Scientist: The target is the bacterial bleomycin resistance protein.

Target sequence: MIVGDEPALVPELSVTDLAASLRFWRDLCGFTVEYERPEEGFAYLSLATAHVMLDQIGTGRDWITGPLVPPLGRGINLQLAVADLAPILARLAAAGYPLFRPPETRWYRIGAEAAGVEQFLVTDPDGYLLRFQRPSGRRAAGPSGSGWPLPDPPRLP

Starting minibinder sequence: SNPNRLDLDEEAKEMIIEVLEFRKKENPEEAERMIELVKEDKADELIEGIKEELKVAKNKDGLYVIAYYIFKYSKNPEVREKALRILEGQ

Predicted starting complex, target first:
Amino acid sequence: MIVGDEPALVPELSVTDLAASLRFWRDLCGFTVEYERPEEGFAYLSLATAHVMLDQIGTGRDWITGPLVPPLGRGINLQLAVADLAPILARLAAAGYPLFRPPETRWYRIGAEAAGVEQFLVTDPDGYLLRFQRPSGRRAAGPSGSGWPLPDPPRLP
Amino acid sequence: SNPNRLDLDEEAKEMIIEVLEFRKKENPEEAERMIELVKEDKADELIEGIKEELKVAKNKDGLYVIAYYIFKYSKNPEVREKALRILEGQ
């Protein structure tokens, strides 16, 4: 990756053990290490258009706004759009890695439509909450604009 | 046209069985029973087993993962819909 190609917003997450983080983010979730500075405890990761930086506490930047008390990242979840949840779920399951919320489908209103999603949530080793999501379709919103429609049956290729 | 078939490719069955193998840690007899239902292509029994185990399991993750795989990979529309209802019900 060349400087200037990253998205406008790239979270940089303080982590307690970069090797453990990479086992989760790279090996289980499928992120690619675009570049790293091991001497600084730093790695830059991507998964499709989602970019994140990992910075090991005590070896990198000191831009810390207060005491870091686990679980880290409280109050934030990172939504990660992916083409397919199944390979990630398979690697997490094979590793015995617990989920925060198991796979679910939801419908929610966007204007006059309801959008369907497939998603699951998982925390990384430091507590950072990831929400892996895939869109599953759209429908006209229910009567009165207040109800969620029943989900459509899944479409097969 | 057997309505009680999961109708899954072998790869999808293997993914489900791997989750069930991990579940042997919590409930070995029920996990083994569900593995046999997958091998025997018994959709209704497997769906009902998932629903019943969800009522009592300490760790429900694998049960929802299995429902997700059925929803995603079964070629039987009625079975996919039943799995979808499980995913919606959490």

All structures and binding effects discussed here are computed predictions rather than experimental measurements.

What does Glu18Val, in the binder's first helix, do?

Colleague: It is predicted to bind about as well as the start, which remains the parent sequence. Glutamate and valine both only graze the target's Ala94. The binder shifts, gaining contacts with target Ala90 and Ala93 while giving up some with Pro103, Thr105 and Glu118, so the changes may cancel.

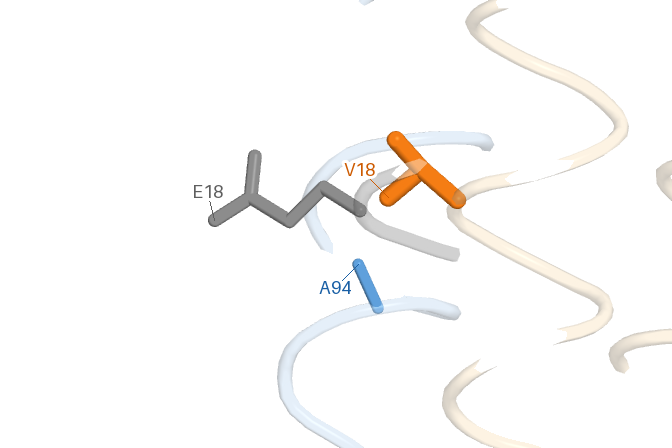
Glu18Val beside target Ala94, with the old side chain in gray, the new one in orange and the target in blue. Only one of the repeated predictions is pictured each time, with dashes for its possible hydrogen bonds; only those that persist from model to model count as bonds in the text.

Scientist: What about Lys75His, in a binder loop?

Colleague: Predicted binding is essentially unchanged, and Lys75 stays. Neither side chain keeps a steady contact with the target, which probably explains why.

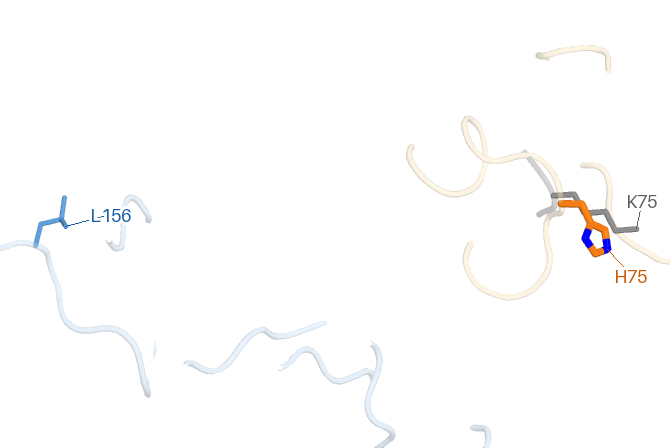
Lys75His, shown with target Leu156.

Scientist: How does Lys72Arg in helix 4 fare?

Colleague: This variant is predicted to bind better and becomes the parent sequence. Lysine forms a salt bridge with target Glu118. Arginine pairs with Asp84 instead and lies against the target's Pro154 and Arg134, although Arg134 remains a nearby like charge. The binder also shifts, bringing its Met15 onto target Ala90 and its Val19 onto Ala93. The benefit could come from arginine's longer reach and broad, flat tip, from the new helix 1 packing, or from both.

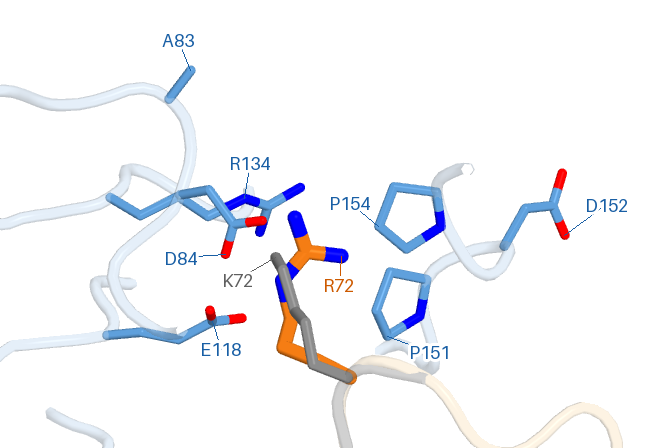
Lys72Arg, with the old binder laid onto the new pose, among target Asp84, Glu118, Arg134 and Pro154.

Scientist: And Asp61His, in the same helix?

Colleague: It is predicted to bind worse, so Asp61 stays. Both residues touch target Leu99 and hydrogen-bond to its backbone, and histidine also reaches Pro102. Elsewhere, however, binder Arg72 loses its contacts with Asp84 and Arg134, and binder Tyr64 leaves Pro103. The bulkier ring may disturb how the whole helix sits.

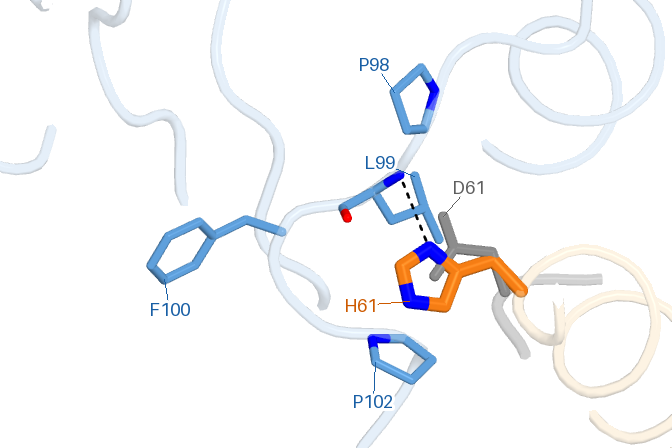
Asp61His beside target Pro98, Leu99, Phe100 and Pro102.

Scientist: What happens with Tyr73Asp, also in helix 4?

Colleague: That variant is predicted to bind far worse and is dropped. Tyr73 hydrogen-bonds to target Asp84 and rests against Ala86, Pro154 and Leu156. With aspartate, the binder cannot be placed reliably, so there are no new contacts to compare. Plausibly, it suffers both from losing the ring's packing and from putting a negative charge near Asp84.

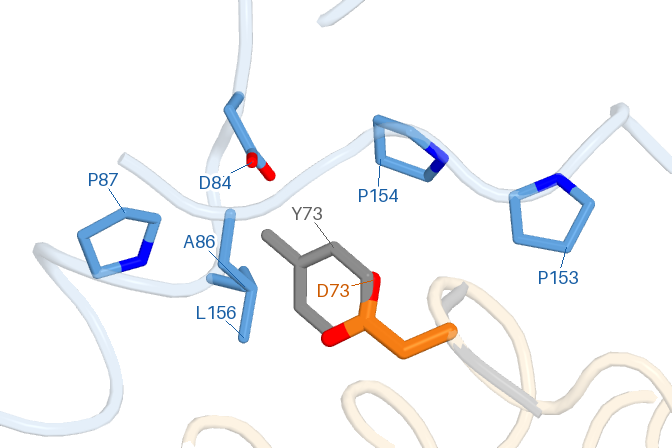
Tyr73Asp laid onto the earlier design's pose, with target Asp84, Ala86, Pro154 and Leu156.

Scientist: Back in helix 1, what does Glu18Ala give?

Colleague: A variant predicted to bind better, which becomes the parent sequence. Alanine, like glutamate, only brushes target Ala94. Binder Phe22 gains a contact with Ala95, while binder Phe71 and Leu84 lose theirs with Trp148, so the contacts offer no clear explanation. Alanine favors helices and beta-branched valine does so much less, which might be why only alanine helps when both remove the charge.

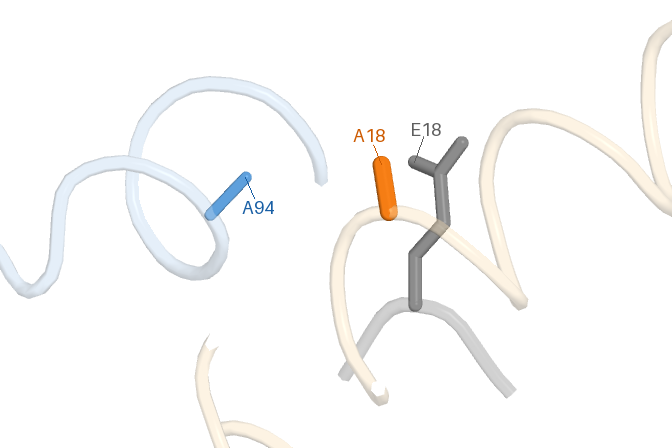
Glu18Ala next to target Ala94.

Scientist: Does reversing the loop charge with Lys75Glu matter?

Colleague: It is predicted to bind much the same, and the substitution is not kept. Glutamate makes no lasting target contact, just like lysine and histidine. This position appears to lie outside the interface.

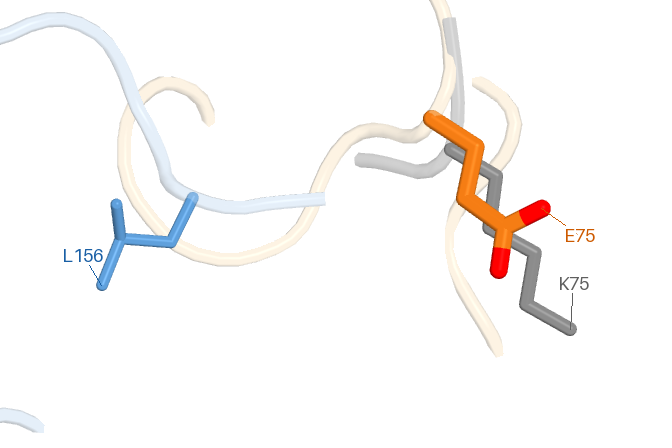
Lys75Glu, shown with target Leu156.

Scientist: How about Asp61Asn in helix 4?

Colleague: With asparagine, the design is predicted to bind far worse, so the parent sequence stands. The hydrogen bond to the backbone of target Leu99 survives, and a Pro102 contact appears. But in helix 1, binder Val19 comes off Ala90 and Ala93, and Phe22 comes off Ala94. Asparagine is close to aspartate in size, so bulk cannot explain both results here. The carboxylate itself may matter, though the local contacts do not show why the loss is so large.

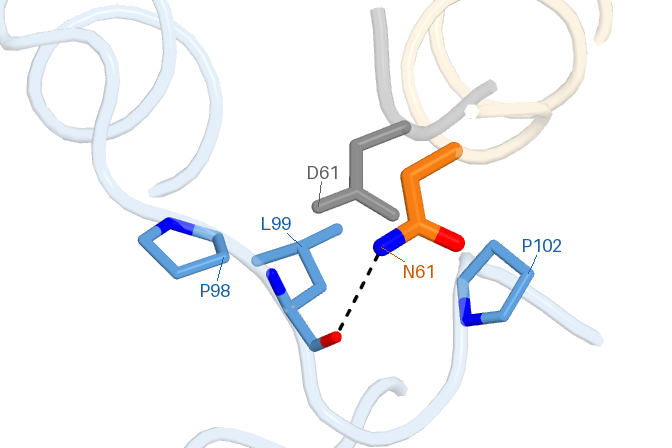
Asp61Asn beside target Pro98, Leu99 and Pro102.

Scientist: What is the effect of Phe71Trp, further along that helix?

Colleague: It is predicted to bind worse, and Phe71 stays. Phenylalanine sits against target Thr105 and Glu118, whereas tryptophan only skims Glu118 and Pro149. The larger ring seems unable to settle in the same place.

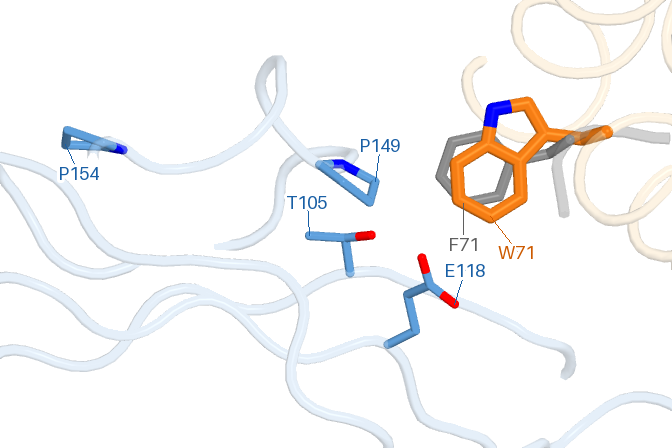
Phe71Trp with target Thr105, Glu118, Pro149 and Pro154.

Scientist: And Leu84Trp, in the binder's helix 5?

Colleague: This variant is predicted to bind worse and is set aside. Leucine touches target Thr105, and tryptophan keeps that contact while adding Pro151. The contacts do not account for the decline.

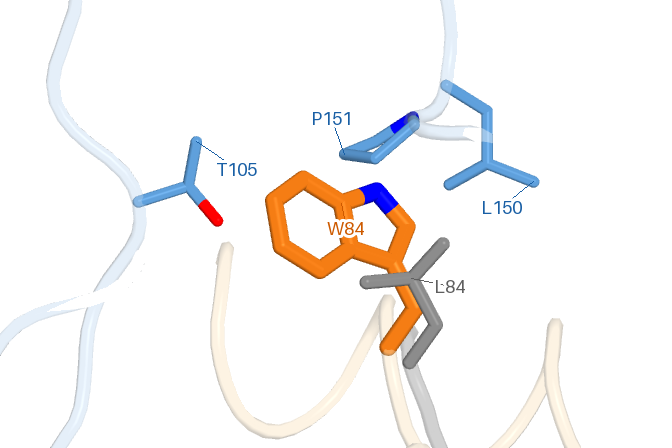
Leu84Trp with target Thr105, Leu150 and Pro151.

Scientist: What does Val65Ile do in helix 4?

Colleague: It is predicted to bind worse, so valine remains. Val65 nestles against Leu89 and Ala93 on the target's helix. Isoleucine keeps Leu89 but trades Ala93 for Leu99 and Pro103. Meanwhile binder Met15 loses Ala90, and Val19 loses Ala90 and Ala93. The extra carbon may be enough to lift helix 1 away from the target.

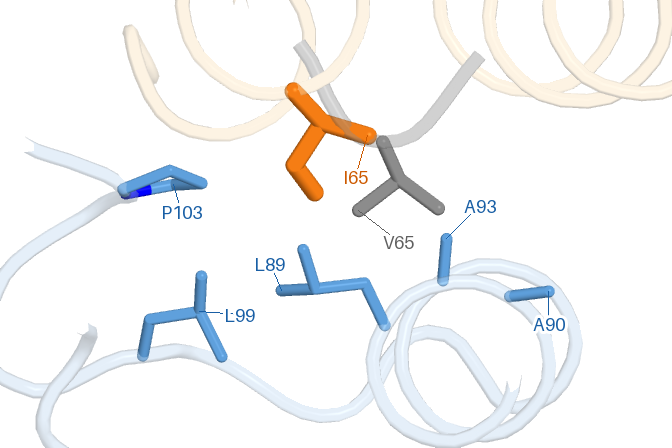
Val65Ile among target Leu89, Ala90, Ala93, Leu99 and Pro103.

Scientist: How does Leu84Arg in helix 5 compare with the parent sequence?

Colleague: It is predicted to bind better and is carried forward. Where leucine meets target Thr105, arginine lies against Trp148. Binder Tyr68, Phe71 and Leu87 also gather around that tryptophan, although Phe71 leaves Glu118 and Tyr64 leaves Pro103. Arginine's flat, positively charged end suits an aromatic face, and the cluster around Trp148 is a plausible source of the gain.

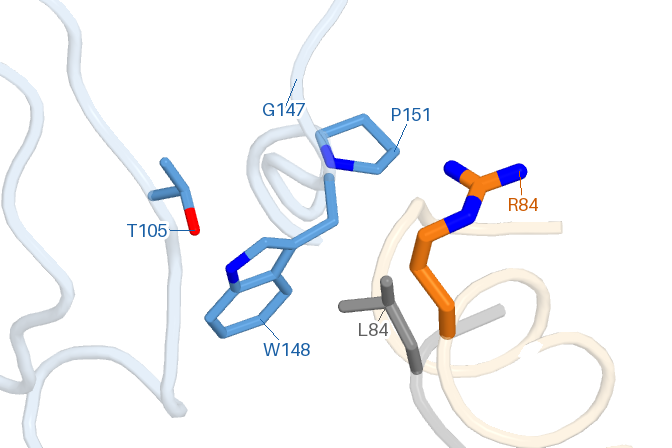
Leu84Arg with target Thr105, Gly147, Trp148 and Pro151.

Scientist: What about Tyr69Ile in helix 4?

Colleague: The variant is predicted to bind better, making it the new parent sequence. Tyrosine contacts target Ala86 and Ala90 and hydrogen-bonds to the Ala86 backbone, while isoleucine hardly reaches either. However, binder Met15 now settles onto Ala86 and Pro87, and binder Gln90 onto Pro102. The smaller side chain may leave room for Met15 to fit more closely, outweighing the lost hydrogen bond.

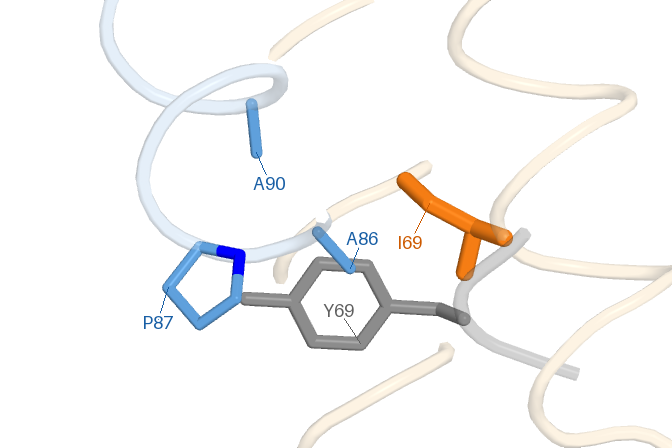
Tyr69Ile beside target Ala86, Pro87 and Ala90.

Scientist: What comes of Glu81Trp in helix 5?

Colleague: Predicted binding stays about level, so Glu81 is retained. Glutamate has no stable target contact, while tryptophan lies against target Pro153 and Pro154. Aromatic rings often pair well with proline, but this target loop may be too mobile for the added contact to count for much.

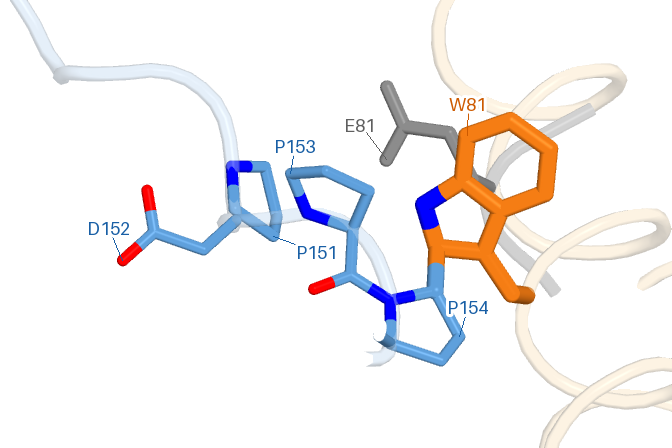
Glu81Trp with target Pro151, Asp152, Pro153 and Pro154.

Scientist: And Phe71Lys in helix 4?

Colleague: It is predicted to bind about equally well, and the parent sequence keeps Phe71. Phenylalanine at this stage rests on target Trp148 and Pro149, and lysine exchanges that packing for a salt bridge with Glu118. The two interactions seem to be of similar worth, whereas tryptophan at this position makes neither firmly.

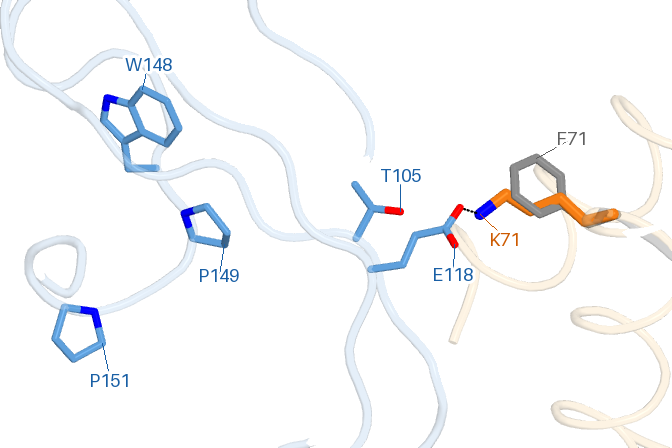
Phe71Lys with target Thr105, Glu118, Trp148, Pro149 and Pro151.

Scientist: What does Arg84Trp do in helix 5?

Colleague: It is predicted to bind neither clearly better nor worse, so Arg84 stays. Tryptophan gives up arginine's contact with target Trp148 for Pro151, Pro153 and Pro154, and binder Phe71 picks up Glu118 and Pro154, which may compensate. Earlier, tryptophan trails leucine here, yet now it matches the arginine that replaced leucine. The binder now carries Ile69 and the ring sits differently, so its value probably depends on its surroundings.

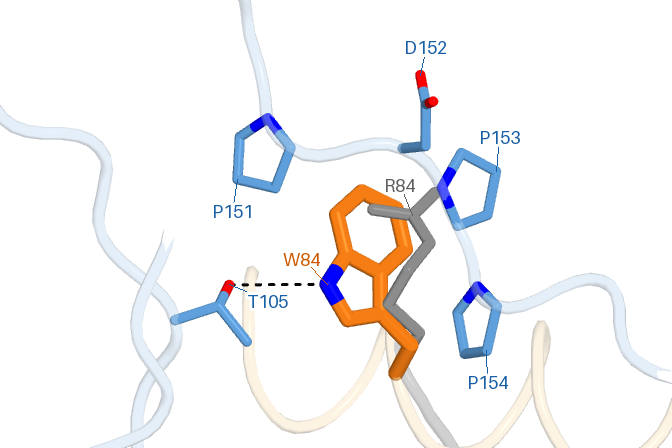
Arg84Trp, with the old binder laid onto the new pose, near target Thr105, Pro151, Pro153 and Pro154.

Scientist: Which variant comes out best overall?

Colleague: Glu18Ala + Tyr69Ile + Lys72Arg + Leu84Arg. It is predicted to bind far better than the start, and its interface is modelled with confidence.

Final sequence: SNPNRLDLDEEAKEMIIAVLEFRKKENPEEAERMIELVKEDKADELIEGIKEELKVAKNKDGLYVIAYIIFRYSKNPEVREKARRILEGQ

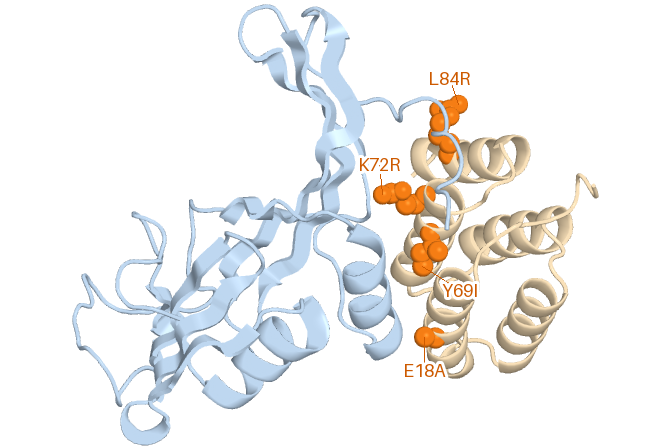
The final complex, with the target in pale blue, the binder in pale orange and the side chains that differ from the start as orange spheres.

Scientist: So what does this target want from a binder?

Colleague: The predictions favor close, nonpolar packing against its alanine-rich helix. Binder Met15, Val19 and Phe22 cover the stretch from target Ala86 to Gly96, with Val65 against Leu89 and Ala93. Modest side chains do best around there: alanine at binder position 18, valine over isoleucine at 65, and isoleucine over tyrosine at 69.

Helix 4 carries the center of the interface. Its Tyr68 packs broadly and hydrogen-bonds to target Glu118, though no variant tests it. The predictions strongly favor aspartate at 61, by the target's Leu99 backbone, and tyrosine over aspartate at 73, by target Asp84. Arginine is preferred to lysine at 72, although its salt bridge is absent from the final model and may not be the reason.

Around target Trp148, binder Tyr68, Phe71, Arg84 and Leu87 form a cluster with some latitude, since lysine at 71 or tryptophan at 84 is predicted to do about as well in the final design.

The predictions argue against histidine or asparagine at 61, aspartate at 73, added bulk at 65 and tryptophan at 71. The substitutions at 75 and 81 offer little. Extra contacts at one side chain are no guarantee of better predicted binding, especially when helix 1 loses its fit in exchange.